# Tuning a minibinder against a DUF493 family protein

The target is a DUF493 family protein from a Bdellovibrionales bacterium, and the sequence used here may be just one domain of it.

Target: MTKSRYTGDHSKFKSVLEAEYTWPADYMFKFIVPKDSVPKVEAMFPHHPISFRNSRNGNYISATITIRADSADLIIAIYEKASHIKGLIAL

Starting binder: GAELFLEQLESFLDNFKNEEIKQDFKRFVSAFKAGDLESLITYYNDFYSALEDEKKKLKESGEDEELIEEVELYIEALEIFMEEYLEKVKAKQ

Predicted structure:
């Protein structure tokens, strides 16, 4: 029962990033997480401001982070790290 | 981005024994990739309604609280995804 959403072959996603961006570039991450996972998201971005917004139902938190990325590989590594956060959805 | 979200959502739909919701999703994705805004809105509404129906079925069965919570999370994420996409489309017009 292995899920491979953020692990394994990222080559298609990398191709999309290379088509959309010229590095270095500002890249915006938006994650939807359970409230209990906020500290884990904060730990991923210790040197960047994080914009948090409550959901309409109050059951989750939307986190928006913009970073200056030097490569698609950095973006992919961040998504890989985020994939270990239970209940996280990447937009 | 969009591709990651749609892949996550596609994988999530495997939790349902409902081939119709997967077909609704595929129509939604196809309209999104084609840039066909009229079809996209129609298929978004169809898919959104299918997710709400699955949530209702789960609540009525009284089982699987974690799955109910996850469906609610994906419905909220889908709303945000569509709002941001439509804003981008308006900005280009």
């Amino acid at each position: 029962m292995t899920k491979s959403r953020y692990t394994g072959d990222h080559s298609k996603f990398k191709s999309v990033l290379e088509a959309e961006y010229t590095w270095p570039a500002d890249y915006m991450f938006k994650f939807i997480v359970p409230k209990d996972s906020v500290p884990k998201v904060e730990a991923m971005f210790p040197h960047h401001p994080i914009s948090f917004r409550n959901s309409r139902n109050g059951n989750y938190i939307s986190a928006t982070i913009t970073i200056r990325a030097d490569s698609a590989d950095l973006i992919i590594a961040i998504y890989e790290k985020a994939s270990h956060i239970k209940g996280l959805i990447a937009l | 981005g969009a591709e990651l979200f749609l892949e996550q959502l596609e994988s999530f739909l495997d939790n349902f024994k409902n081939e119709e919701i997967k077909q609704d999703f595929k129509r939604f994705v196809s309209a999104f990739k084609a840039g066909d805004l009229e079809s996209l809105i129609t298929y978004y509404n169809d898919f959104y309604s299918a997710l709400e129906d699955e949530k209702k079925k789960l609540k009525e069965s009284g089982e699987d609280e974690e799955l109910i919570e996850e469906v609610e999370l994906y419905i909220e994420a889908l709303e945000i995804f569509m709002e941001e996409y439509l804003e981008k489309v308006k900005a280009k017009q």

The target's site combines helical residues (Tyr6, Lys12, Phe13, Tyr79), strand residues (Lys30, Ile32, Tyr60) and two loops. One loop is polar, with Ser55, Arg56 and Asn57, and the other hydrophobic, with Ile89, Ala90 and Leu91. The 93-residue binder meets this surface with helices 1 and 4.

All structures and outcomes here are computed predictions, with no assay behind them. Each variant is built on and compared with the template, the best design so far, and its changes carry forward only if it becomes the new template. Changed residues are always the binder's, and the residues they touch are the target's.

## Glu76 to Trp and Ala77 to Lys

In helix 4, Glu76 hydrogen-bonds to Asn57 and rests against Tyr60, while Ala77 touches Ile89. Replacing them with Trp and Lys is expected to hurt badly. The variant has no reliable bound pose. Plausibly, Trp is too bulky for the polar loop, or Lys puts a charge against hydrophobic Ile89.

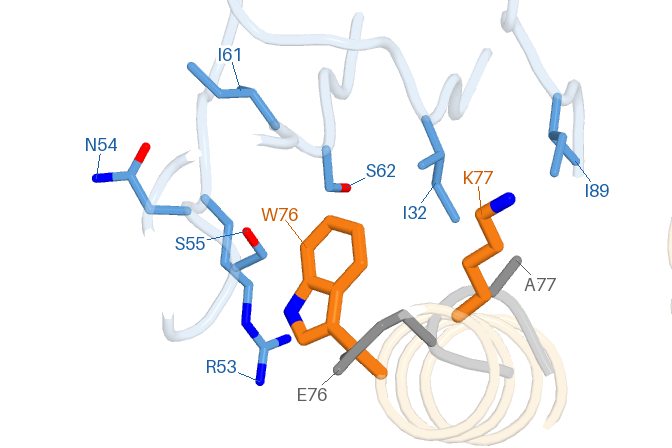
Glu76 to Trp and Ala77 to Lys near the target's Ile32, Ser55 and Ile89, with old side chains gray, new ones orange and target residues blue. In every panel, a dashed line is a polar contact in that particular model; the text counts only contacts that most of the models share.

## Glu7 to Thr and Glu84 to Lys

Glu7 in helix 1 has no lasting contact, whereas Glu84 in helix 4 forms a salt bridge with Lys30. With Thr and Lys in their places, predicted binding holds steady. Thr7 stays clear, and Lys84 lies against Lys30 without the bridge, suggesting that this charge pair is dispensable.

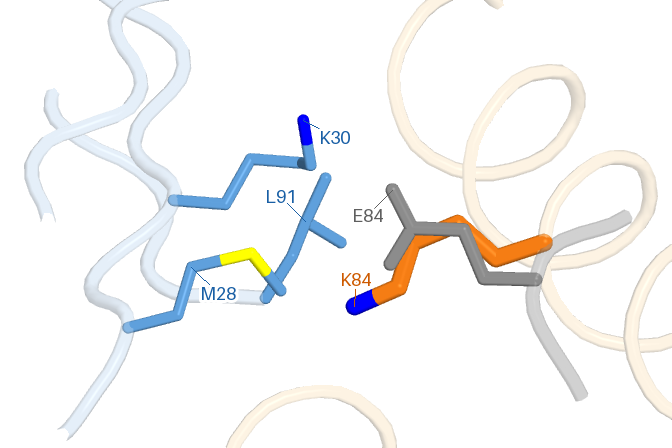
Glu84 to Lys beside the target's Met28, Lys30 and Leu91.

## Gly1 to Asn and Ser11 to Glu

Gly1, just ahead of helix 1, hydrogen-bonds to Tyr79 through its backbone, and Ser11 has no steady partner. Asn and Glu here are expected to make little difference. Asn1 trades that bond for contact with Phe13 and a backbone bond to Leu91, while Glu11 reaches Arg5. The exchange may simply be even.

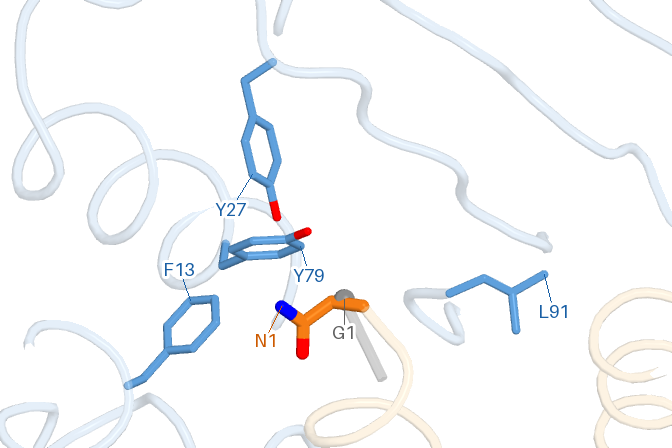
Gly1 to Asn among the target's Phe13, Tyr79 and Leu91.

## Glu3 to Gln and Ser11 to Trp

Glu3 in helix 1, salt-bridged to Lys12, becomes Gln, and the uninvolved Ser11 becomes Trp. The prediction is essentially unchanged. Gln3 only grazes Val16, and Trp11 leans on Ser4. The Lys12 bridge seems to be worth little, as is common for charge pairs exposed to water.

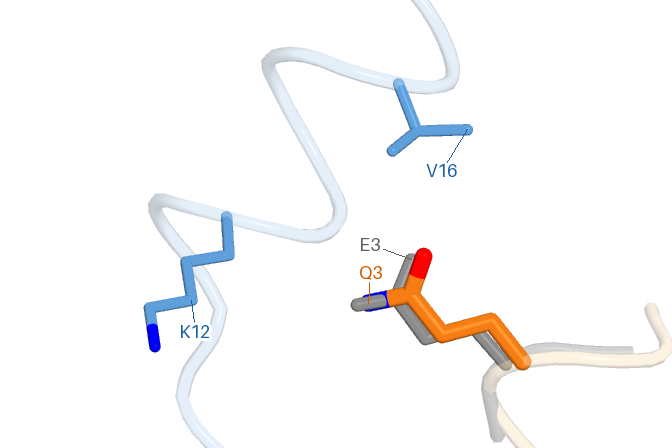
Glu3 to Gln near the target's Lys12 and Val16.

## Leu4 to Phe and Gln8 to Val

In helix 1, Leu4 sits among the rings of Tyr6, Phe13 and Tyr79. Gln8 lies on Ile89 and Ala90 and hydrogen-bonds to the Ala90 backbone. Changing them to Phe and Val is expected to hurt. Phe4 keeps the aromatic partners and adds Ala90, but Val8 touches only Arg5. Crowding by Phe or the lost hydrogen bond could be responsible.

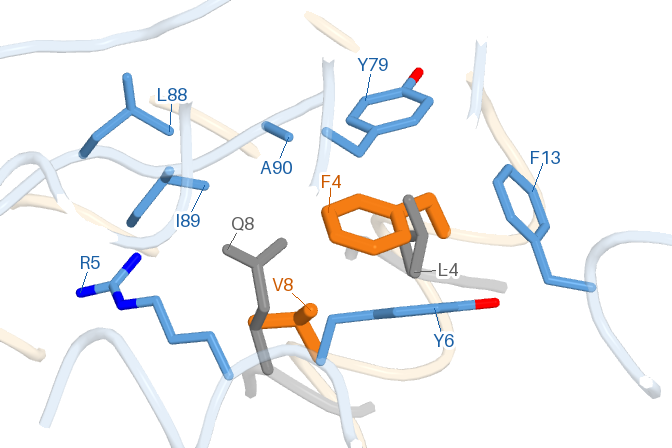
Leu4 to Phe and Gln8 to Val with the target's Arg5, Tyr6, Phe13, Tyr79 and Ala90.

## Glu3 to Val and Glu83 to Tyr

Glu3 pairs with Lys12, and Glu83 in helix 4 with Arg56. Substituting Val and Tyr leaves predicted binding about where it was. Val3 brushes Val16, and Tyr83 finds no steady partner. Both bridges are gone, though Glu76 gains a hydrogen bond to the Arg56 backbone, which may offset some of the loss.

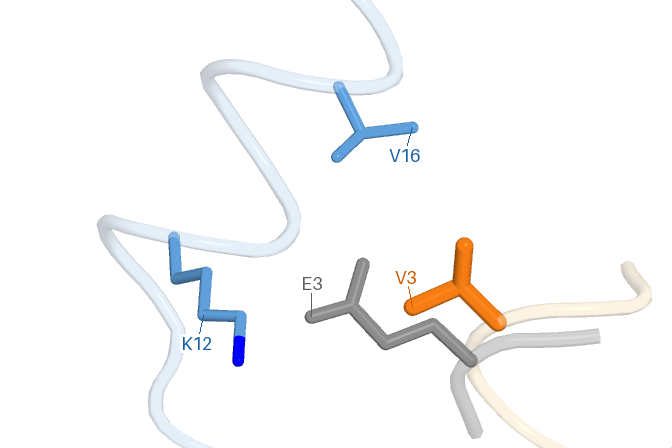
Glu3 to Val near the target's Lys12 and Val16.

## Phe5 to Asn and Glu76 to Arg

Phe5 in helix 1 covers Ile89 and Leu91, and Glu76 meets Asn57 and Tyr60. Asn and Arg at these positions are expected to hurt severely, and no convincing complex emerges. Asn probably covers a hydrophobic patch poorly, and Arg76 may be repelled by Arg56. Either could be enough.

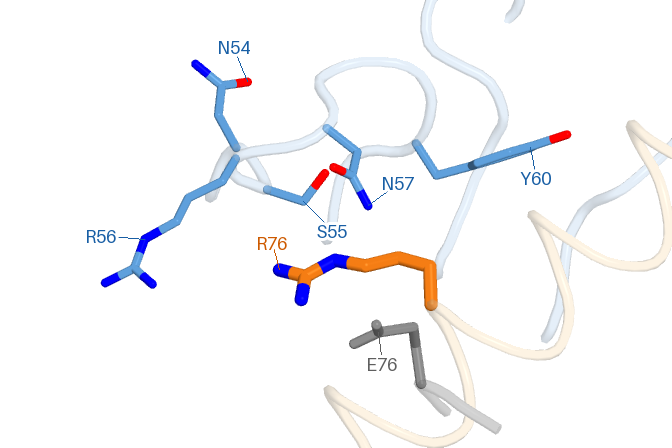
Glu76 to Arg by the target's Ser55, Arg56, Asn57 and Tyr60.

## Glu3 to Leu and Tyr74 to Leu

Leu replaces both Glu3, the partner of Lys12, and Tyr74, which touches Ile89 from helix 4. The pair is expected neither to help nor to hurt. Leu3 just skims Val16, and Leu74 keeps the Ile89 contact, so position 74 apparently does not need a ring.

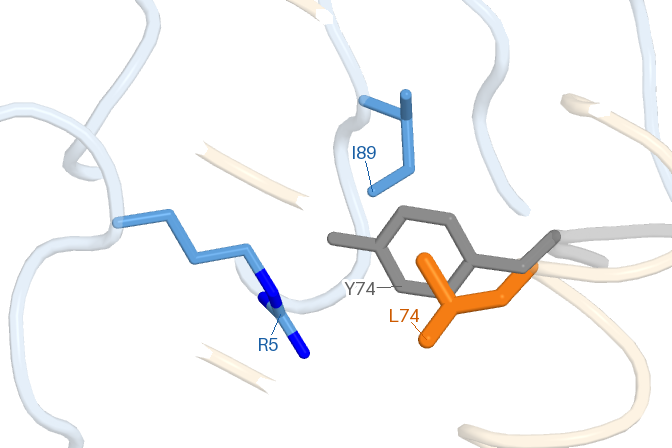
Tyr74 to Leu near the target's Arg5 and Ile89.

## Leu4 to Val and Glu69 to Asp

Leu4, against Tyr6, Phe13 and Tyr79, becomes Val. Glu69 in helix 4, with no lasting contact, becomes Asp. Together they are expected to help greatly, and this variant becomes the template.

The binder shifts on the target. Val4 touches Phe13 and Tyr79, Asp69 grazes Asn57, and Glu76 leaves Tyr60 to lie against Arg56 and hydrogen-bond to its backbone. A smaller residue at position 4 may let the binder settle more comfortably, although the two changes are never tested apart.

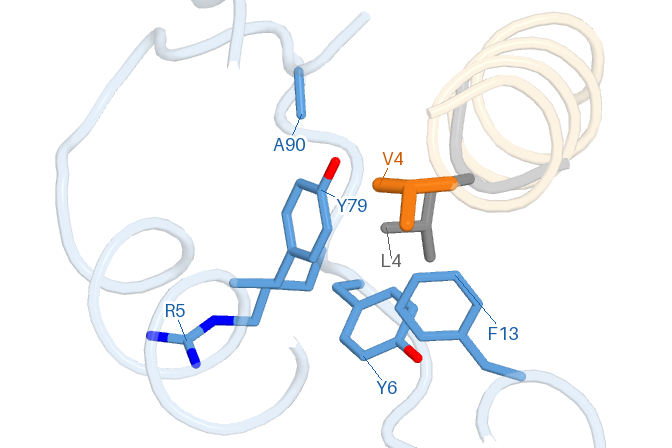
Leu4 to Val among the target's Tyr6, Phe13 and Tyr79.

## Glu70 to Leu and Ile80 to Thr

In the new template, helix 4 touches Thr2 through Glu70, and Lys30 and Leu91 through Ile80. Leu at 70 with Thr at 80 is expected to hurt. Leu70 loses Thr2, while Thr80 keeps both partners. The smaller, more polar Thr may cover Leu91 less well, or the lost Thr2 contact may matter.

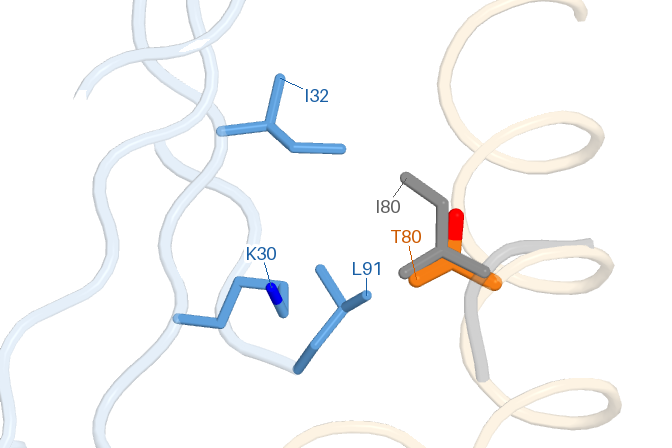
Ile80 to Thr with the target's Lys30, Ile32 and Leu91.

## Ser11 to Asp and Val71 to Thr

Neither Ser11 nor Val71, in helix 4, has a steady partner on the target. Changing them to Asp and Thr is expected to hurt. Asp11 barely reaches Thr7, Thr71 stays clear, and Glu76 no longer lies against Arg56. The changed residues' own contacts do not explain the decline.

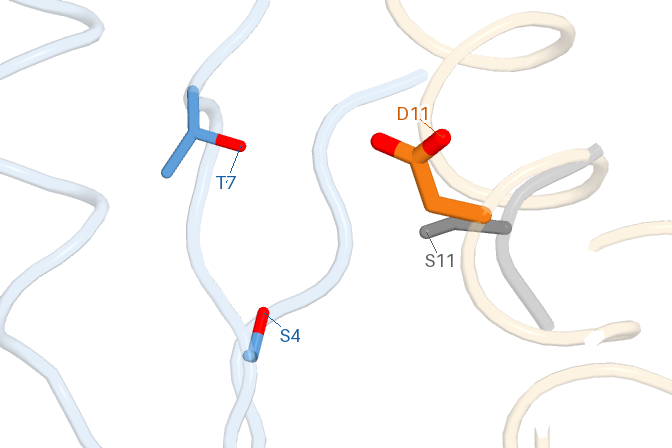
Ser11 to Asp near the target's Ser4 and Thr7.

## Leu73 to Phe and Tyr74 to Trp

Leu73 in helix 4 fits against Ile32, Tyr60 and Ile89, and Tyr74 also touches Ile89. Enlarging them to Phe and Trp is expected to hurt a great deal. Both keep their partners, but the binder moves and Gln8 loses Ile89. The added bulk likely pushes the binder out of its best fit.

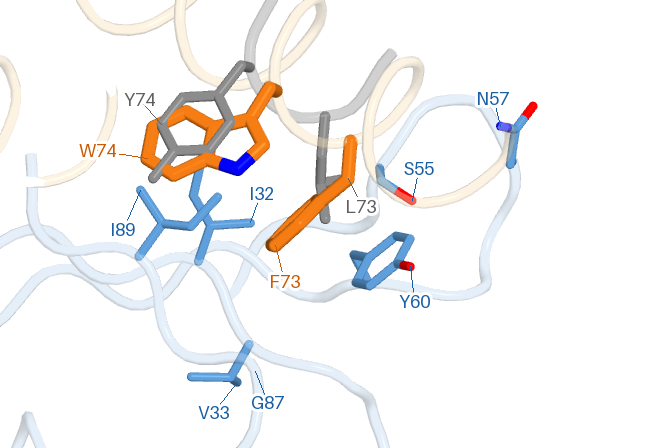
Leu73 to Phe and Tyr74 to Trp against the target's Ile32, Tyr60 and Ile89.

## Gln8 to Phe and Glu79 to Leu

Gln8, which touches Ile89 and bonds to the Ala90 backbone, becomes Phe. Glu79 in helix 4, salt-bridged to Arg56, becomes Leu. This combination is expected to hurt sharply. The pose changes, Phe8 turns to Arg5 and Tyr6, and Leu79 hardly meets Arg56. Glu83 picks up a bridge to Arg56, but that apparently cannot make up for the two lost polar links.

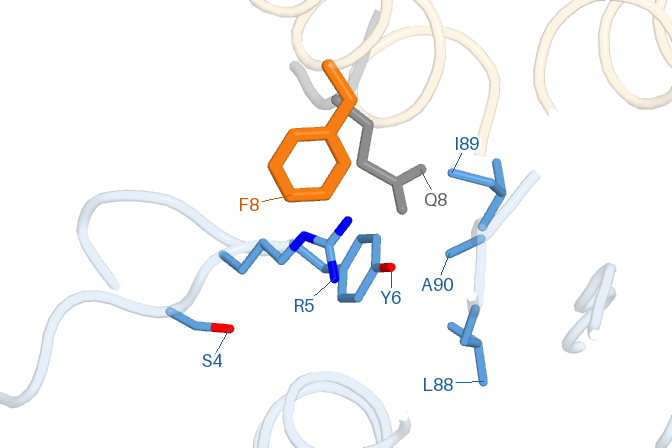
Gln8 to Phe with the target's Arg5, Tyr6, Ile89 and Ala90.

## Phe5 to Glu and Gln8 to Val

Phe5 and Gln8 both hold the loop from Ile89 to Leu91. With Glu and Val there, binding is expected to suffer heavily, and the binder finds no dependable position. A charge facing hydrophobic side chains, combined with the missing hydrogen bond, probably loosens the grip of helix 1.

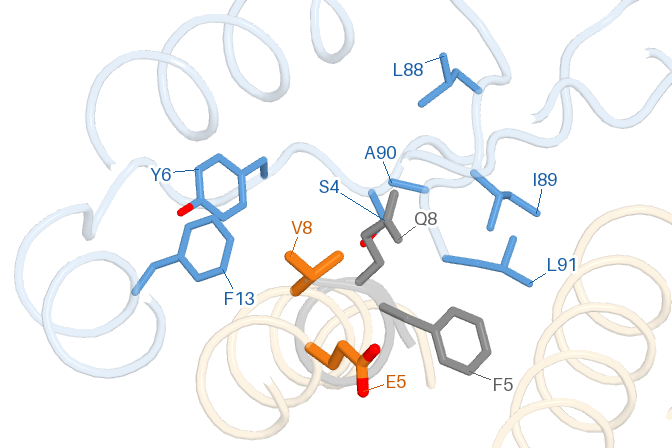
Phe5 to Glu and Gln8 to Val, laid onto the template's pose, near the target's Ile89, Ala90 and Leu91.

## Asp14 to Lys and Glu65 to Pro

Asp14 in helix 1 and Glu65 in helix 4 make no regular contact with the target. Lys and Pro in their places have no clear predicted effect. Neither new residue engages the target, which is presumably why even a charge reversal and a proline are tolerated.

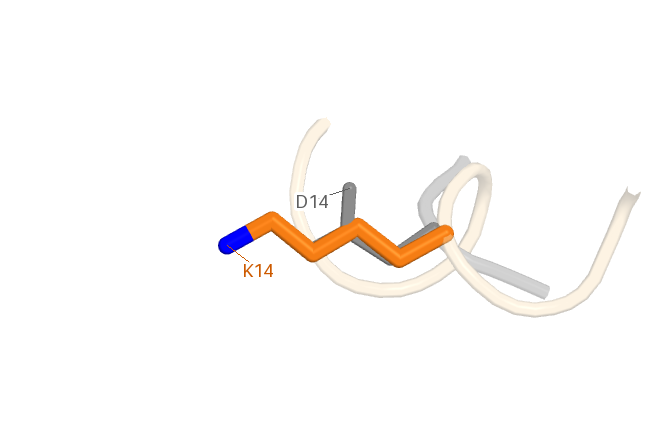
Asp14 to Lys, with no target residue close enough to draw.

## Glu3 to Tyr and Ser11 to Asp

In this template Glu3 rests on Phe13, and Ser11 still lacks a partner. Changing them to Tyr and Asp is expected to help, and the variant takes over as template.

Tyr3 spreads across Lys12, Phe13 and Val16, while Asp11 only brushes Ser4. Elsewhere, Leu73 loses Ile32 and Ile89. The broad ring may cover a surface that Gln, Val and Leu barely reached on the starting design. That is a plausible source of the gain, but Tyr3 is never tested without Asp11.

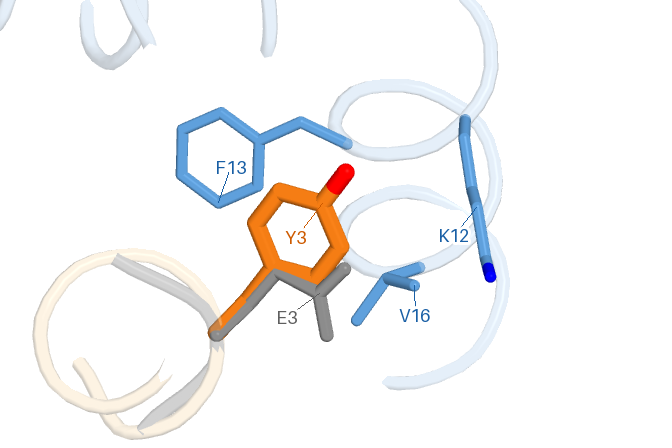
Glu3 to Tyr against the target's Lys12, Phe13 and Val16.

## Glu72 to Gln and Leu73 to Phe

In helix 4, Glu72 grazes Arg56, and Leu73 now rests on Tyr60. Gln and Phe here are expected to hurt substantially. Gln72 skims Asn57 and Phe73 adds Pro34, but Glu76 loses its hydrogen bond to Ser55 and Phe5 loses Ala90. Both variants with Phe73 fare badly, which suggests limited room there, though each carries a second change.

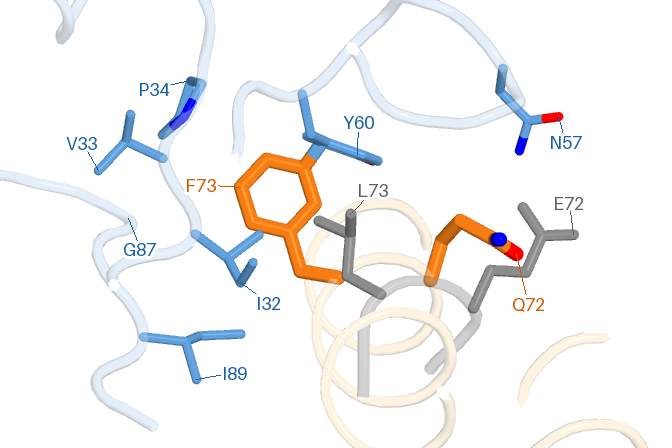
Glu72 to Gln and Leu73 to Phe with the target's Pro34, Asn57 and Tyr60.

## The best design

The best design carries Glu3 to Tyr, Leu4 to Val, Ser11 to Asp and Glu69 to Asp. It is predicted to bind far better than the starting binder, with a confidently modelled interface.

Best design: GAYVFLEQLEDFLDNFKNEEIKQDFKRFVSAFKAGDLESLITYYNDFYSALEDEKKKLKESGEDEELIDEVELYIEALEIFMEEYLEKVKAKQ

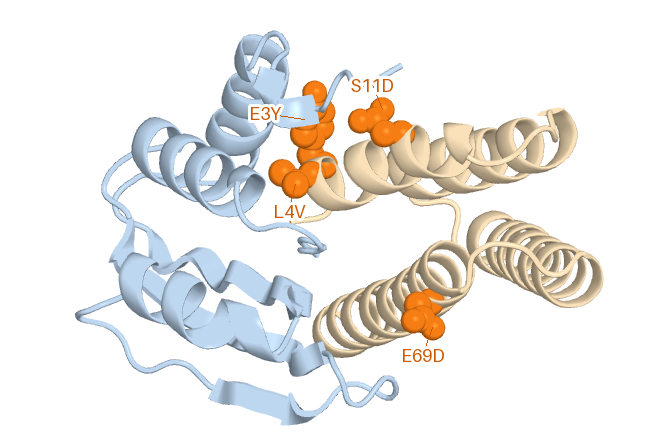
The whole final complex, with the target pale blue, the binder pale orange and side chains that differ from the start as orange spheres.

## What this target wants

Since every variant pairs two changes, these preferences are inferences. On helix 1, the predictions favor a broad ring at position 3 over the target's Lys12, Phe13 and Val16, and a compact hydrophobe at 4 among Tyr6, Phe13 and Tyr79. They favor keeping Phe5 on the Ile89 to Leu91 loop and Gln8 bonded to the Ala90 backbone.

On helix 4, they favor Leu at 73 against Tyr60, Tyr or Leu at 74 against Ile89, and small Ala77 and hydrophobic Ile80 against Leu91. Glu76 and Glu79 suit the polar loop, supplying hydrogen bonds to Ser55 and the Arg56 backbone and a salt bridge to Arg56. The starting salt bridges from binder positions 3, 83 and 84 look optional.

The changes to avoid, going by the predictions, are polar or charged residues facing the hydrophobic loop, extra bulk at 73, large or positive side chains at 76, and any replacement that gives up the hydrogen bond from Gln8.